# Reading a nanobody interface with a Pseudomonas DUF2314 protein

The nanobody covers a surface of helices, strands and loops on a DUF2314 domain-containing protein from Pseudomonas, where acidic side chains lie among hydrophobic ones. All structures and outcomes here are computed predictions that no experiment has verified.

Target sequence: MDGGKFDGYDLERFNALLAEELGLTADELQTWMQEERERVDENGQLIGHAVTFRPDMPFDLRARVRGMAGEYVAHTGIIPLDA

Starting nanobody: QVQLQESGGGLVQAGGSLTLSCAVSGLTLSTYAMGWFRQAPGKEREFVAAITISGAYTYYTDSVKGRFTISRDNAKNTVFLQMNSLKPEDTAVYYCAAIRGYGRDELMRPEEYDYWGQGTQVTVSS

Backbone model:
Amino acid sequence: MDGGKFDGYDLERFNALLAEELGLTADELQTWMQEERERVDENGQLIGHAVTFRPDMPFDLRARVRGMAGEYVAHTGIIPLDA
Amino acid sequence: QVQLQESGGGLVQAGGSLTLSCAVSGLTLSTYAMGWFRQAPGKEREFVAAITISGAYTYYTDSVKGRFTISRDNAKNTVFLQMNSLKPEDTAVYYCAAIRGYGRDELMRPEEYDYWGQGTQVTVSS
């Protein structure tokens, strides 16, 4: 840990939890995720996440993803970053 | 025509406080994550803070954690940076920036941001 450098712990933890929710390893998510967006209700409150995968993602891997909501899109619930 | 306009900078004594504002026009703030960056003379632009689209997650560089707070008011299309316990090392031009919701590690990378403000000077005297 380097004082004045960016603290990546919360980011790394978020990505690990997101991957787990999707049924992927963190490395698989990092390789194949094209985009993540928060899903919000009409009041702007968080209700979950939408992950868009690269169109060249292998079929066997894509078939194992949880929460698929479109051809290359998966939805999750809220990813909690408690302590 | 997207515009990000920072305000609230100025000269302040060490230990003091400032609130920076970033007024956004030409985009719907509720579809973007927002960040604050700063650049001191002779240095590269560095990450300060970021807030996600919903505001549920905030991130800070280590040197400002506990002293700075990022927040957003989507109804006013405005993002804020509350800076407390200011130090001379915080002296820099502060920029706000907007990015689509992309992987969380991109929030800290200035090259990933789509739109930038013109910057506001913060000077902290000893």

Residues are numbered sequentially along each chain, without an antibody numbering scheme. Each mutant is compared with its parent, the best design so far.

## CDR2 and CDR3

Is there any binding benefit from S54I+Y57N+G101N? None; the combination is a predicted liability. In the parent's CDR2, S54 hydrogen-bonds to target E38, and Y57 lies against target F14, L46 and L81. G101 in CDR3 only grazes target R37. The mutant cannot be placed reliably, and no single change can be blamed. The parent stays.

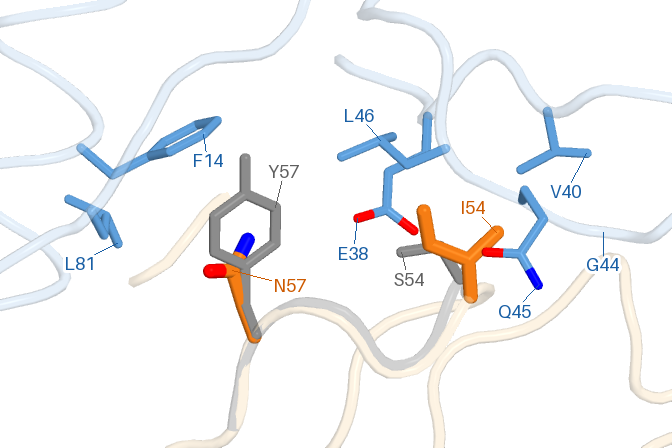
Y57N and S54I are overlaid on the parent's pose near target F14, E38 and L46, with old side chains gray, new ones orange and target residues blue. The close-ups each come from a single predicted structure, whose polar contacts are dashed; the discussion ignores those that don't recur across predictions.

Is D105L worth making? Not for binding, where no real difference is expected. This CDR3 aspartate hardly reaches target L11, while leucine rests against it. The hydrophobic pairing looks sensible but brings no clear gain here, so it is not kept.

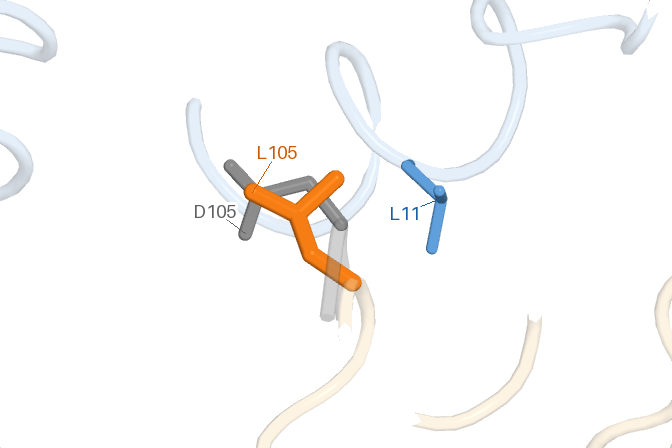
D105L is shown beside target L11.

How does G101E affect the thermodynamic favourability of binding? It is essentially unaffected in the prediction. Glutamate might seem a partner for target R37, but like glycine it only brushes that residue, forming no salt bridge. G101 stays.

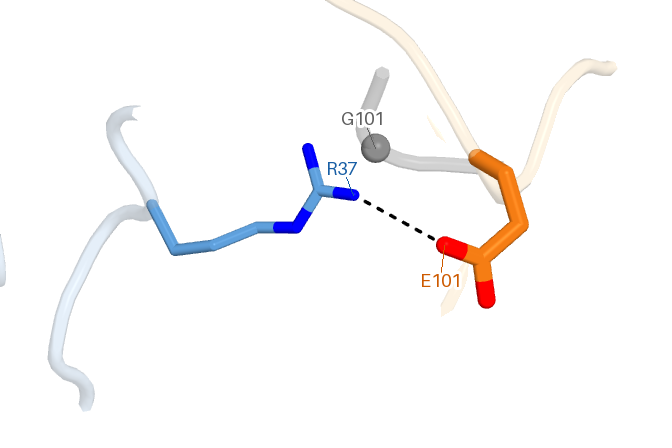
G101E is shown near target R37, with the parent overlaid on the mutant's pose.

## CDR2 around target E38 and H49

What is the binding outcome of T52I? A predicted reduction. The parent's T52 hydrogen-bonds to target E38, and the mutant has no dependable pose. Isoleucine lacks the hydroxyl and adds nonpolar bulk beside a carboxylate, which probably explains the loss. T52 stays.

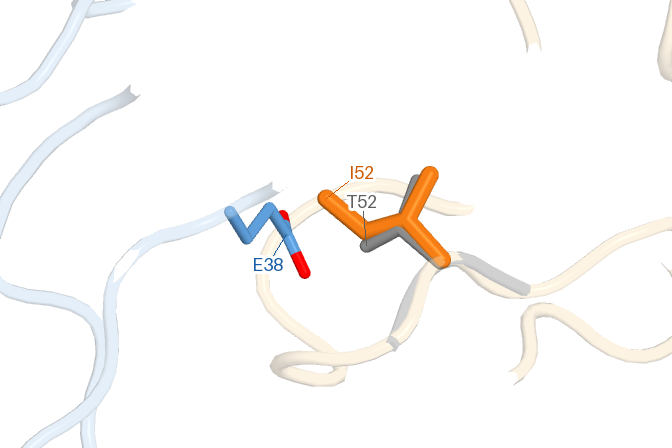
T52I is overlaid on the parent's pose beside target E38.

Is I53A+A56L+Y57F likely to hurt the interaction? Yes, weaker binding is predicted. In the parent, the I53 backbone bonds to target E38, A56 skims target L46, and Y57 hydrogen-bonds to target H49 and the I79 backbone. Phenylalanine keeps the ring without its hydroxyl, a plausible cost, but with combined changes and an uncertain pose the cause remains open. None is kept.

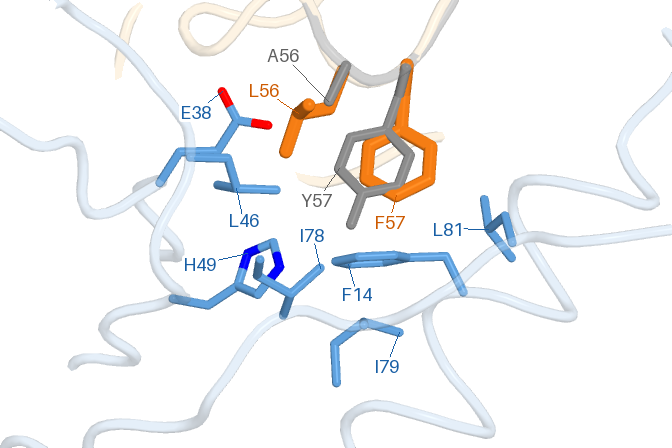
Y57F and A56L are overlaid on the parent's pose near target L46, H49 and I79.

True or false: Y57N alone makes the nanobody a weaker binder. True, according to the prediction. Besides making hydrogen bonds, the tyrosine fits against target F14, E38, L46, H49 and L81. Asparagine is probably too short and polar to fill that space, and no convincing pose emerges. Y57 stays.

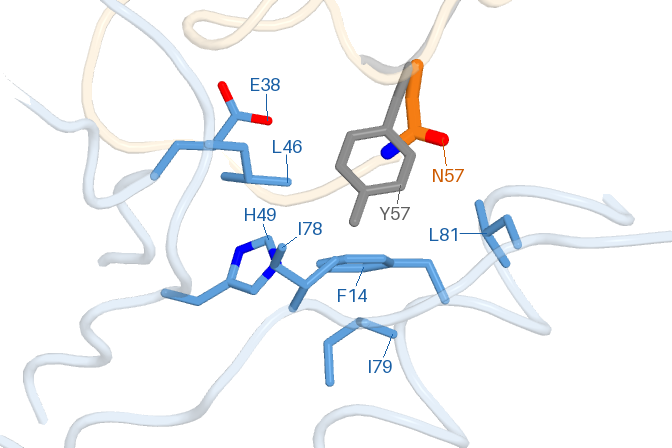
Y57N is overlaid on the parent's pose among target F14, L46, H49 and L81.

## CDR3 near target E36

Does Y102D bring any binding benefit? Neither benefit nor harm is predicted. The binder's tyrosine makes only glancing contact with target E36, so there may be little to lose. Aspartate puts a negative charge near target E38, without an evident penalty. The parent stays.

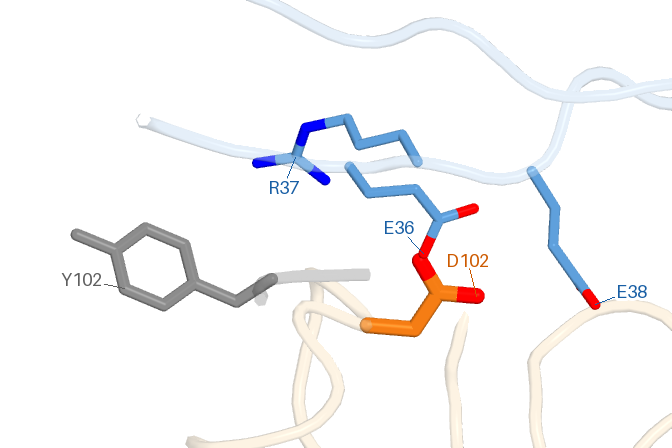
Y102D is shown near target E36, R37 and E38, with the parent overlaid on the mutant's pose.

Would G103Y be worthwhile? Not for binding, which is expected to stay about level. Glycine scarcely meets target E36, whereas tyrosine reaches target M33. An added contact need not bring a net gain, and this change is set aside.

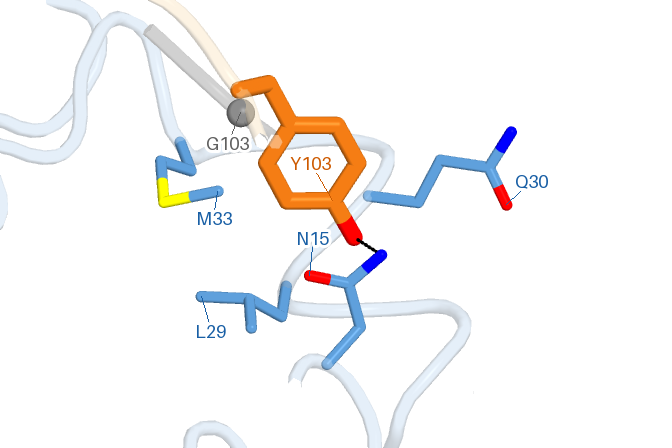
G103Y is shown with target N15, L29, Q30 and M33.

## Along CDR2

What does I53P do to the thermodynamic favourability of binding? It is predicted to go up. Proline has no backbone NH, and the backbone hydrogen bond to target E38 disappears. Binder S54 also loses its packing with target L46, Y57 its packing with target E38, and R104 its salt bridge to that glutamate. These losses do not explain the gain, though proline may stiffen the loop in a useful shape. This mutant becomes the parent.

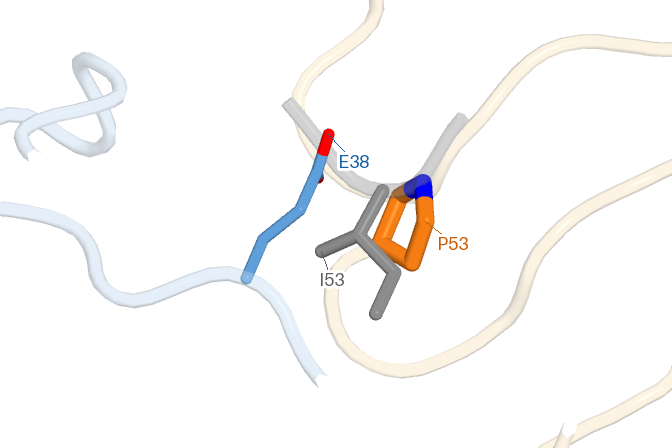
I53P is shown beside target E38.

What happens to binding with S54P+Y59R+Y102K? A large reduction is predicted. In the parent, S54 bonds to target E38 through both backbone and side chain, Y59 lies on target D10 and L11, and Y102 now pairs backbone to backbone with target E36. Proline cannot donate serine's hydrogen bonds, and arginine replaces an aromatic surface with a charge. Either could matter, but the mutant has no reliable pose and the effects cannot be separated. It is dropped.

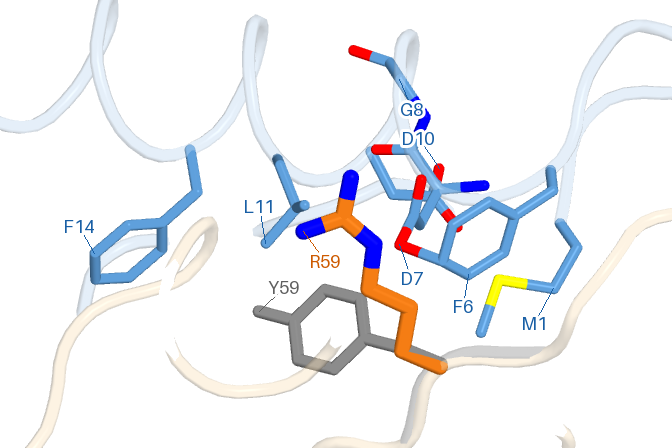
Y59R is overlaid on the parent's pose near target D10, L11 and F14.

Should T58F be expected to hurt the interaction? Yes, binding is predicted to suffer. T58 has no lasting target contact, while phenylalanine lies against target F6 and D7, and its backbone bonds to that of target G8. Meanwhile, binder framework residue D62 loses its packing with target K5 and F6. That trade may cost more than it returns, and T58 stays.

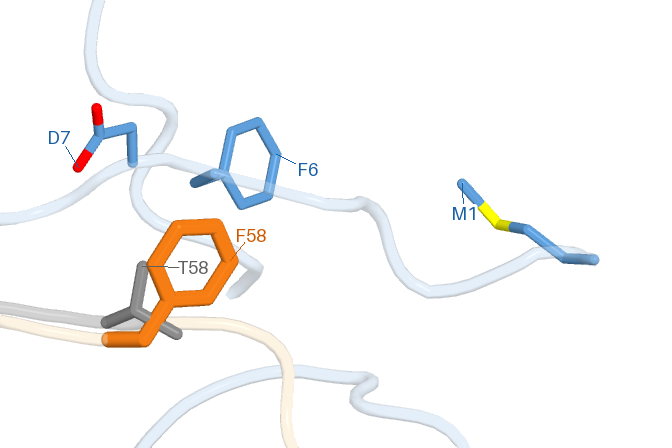
T58F is shown with target M1, F6 and D7.

## CDR3 between target L11 and E35

True or false: G101R+R104K+D105L weakens binding. False; the mutant is predicted to bind far more strongly. R101 forms a salt bridge with target E35, which glycine hardly reached. R104 lay on target L11 and F14 and paired with E36, whereas K104 rests on target Q30 and M33 and bonds to the Q30 backbone. L105 settles against target L11, which aspartate only grazed.

D105L alone made little difference in an earlier parent, so the gain may come from the other changes or from their combination. All three are carried forward.

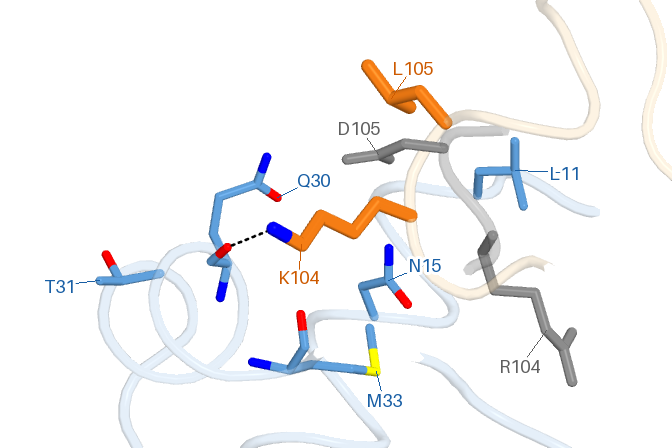
R104K and D105L are shown near target L11, Q30 and M33, with the parent overlaid on the mutant's pose.

Is anything gained from M108L? Yes, a predicted binding benefit. Both side chains lie against target L11, but leucine is branched and less flexible, so it may fit at a lower entropic cost. The backbone of binder K104 also gains a hydrogen bond to target N15. This mutant becomes the parent.

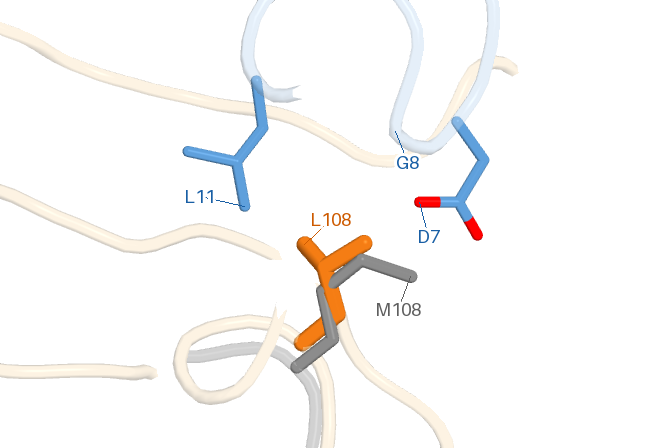
M108L is shown with target D7, G8 and L11.

## CDR2 and CDR3 along the target's strands

Is T52S+Y57R+Y102R worth trying? Probably not; binding is predicted to fall sharply. Serine retains a hydroxyl like the one T52 offers target E38, and Y102 bonds to target E36 through its backbone, which arginine could also do. Y57R puts a charge where a ring met target F14, L46 and L81. That makes it the natural suspect, though it is not isolated and the pose is uncertain. The parent stays.

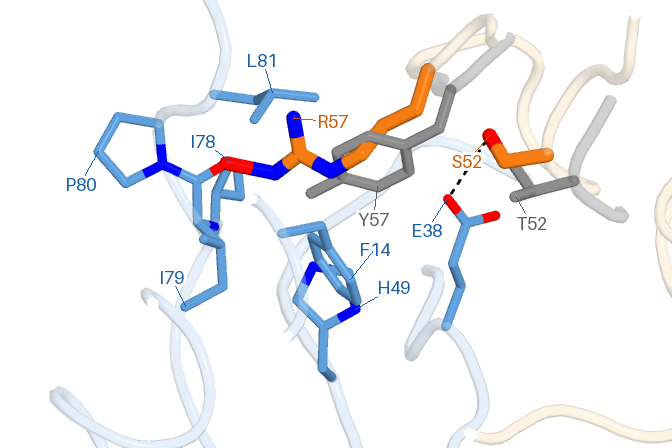
Y57R and T52S are shown with target F14, E38, H49 and L81.

How does the favourability of binding respond to P53L+S54M+L108F? It drops steeply in the prediction. The mutant gives up the helpful proline, removes the serine hydroxyl that bonds to target E38, and puts a larger ring where leucine met target L11. Any of these could contribute, and no trustworthy pose distinguishes them. None is kept.

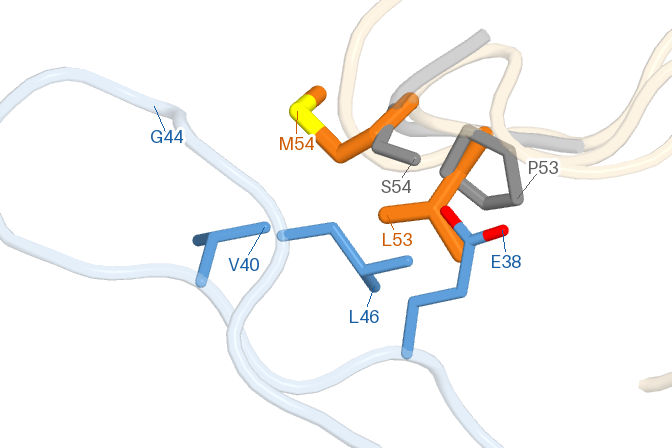
S54M and P53L are shown with target E38, V40, G44 and L46.

What is the outcome for binding of R101N? A predicted reduction. Arginine lies along target E35 and forms a salt bridge with it, while the shorter, neutral asparagine only brushes target Q34 and E35. Binder Y102 also loses its backbone bond to target E36, and new packing between binder R100 and target R37 apparently fails to compensate. Reach and positive charge both seem useful here, so R101 stays.

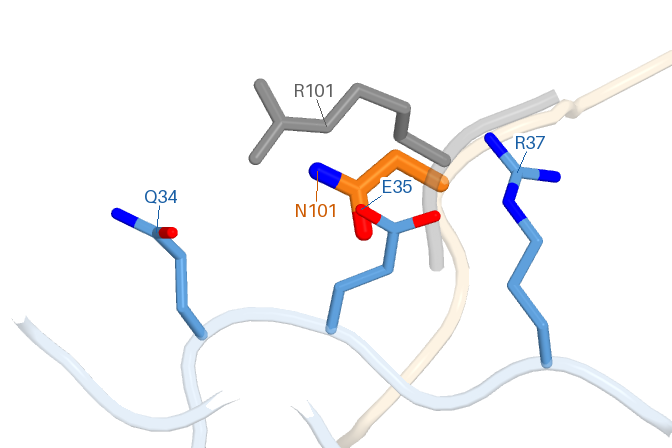
R101N is shown with target Q34, E35 and R37.

## The whole interface

The best design carries I53P+G101R+R104K+D105L+M108L. Its interface is modelled with confidence, and it is predicted to bind far better than the starting nanobody.

Final sequence: QVQLQESGGGLVQAGGSLTLSCAVSGLTLSTYAMGWFRQAPGKEREFVAAITPSGAYTYYTDSVKGRFTISRDNAKNTVFLQMNSLKPEDTAVYYCAAIRRYGKLELLRPEEYDYWGQGTQVTVSS

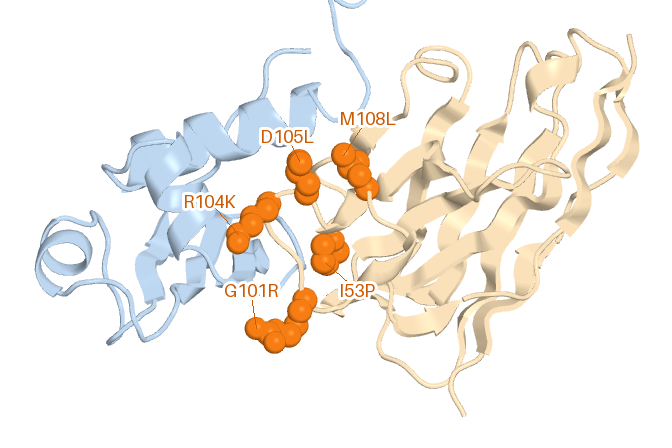
The final complex shows the target in pale blue and the binder in pale orange, with side chains that differ from the start as orange spheres.

In CDR2, the predictions favor small hydroxyl side chains at 52 and 54 facing target E38, with proline between them. They favor tyrosine at 57, to lie among target F14, L46 and L81 while bonding to H49 and the I79 backbone, and at 59, against target D10 and L11. The evidence for 54 and 59 comes only from combined changes. Framework T61, D62 and K65 add contacts with target K5, F6, D7 and D10.

In CDR3, they favor a long, positive side chain at 101 for target E35, a backbone at 102 that pairs with target E36, and leucine at 108, joining L105 and L107 around target L11. Lysine at 104, against target Q30 and M33, is supported only as part of a combination.

They argue against nonpolar bulk at 52, a small polar replacement for the ring at 57, a large aromatic residue at 58, and a short, neutral side chain in place of R101.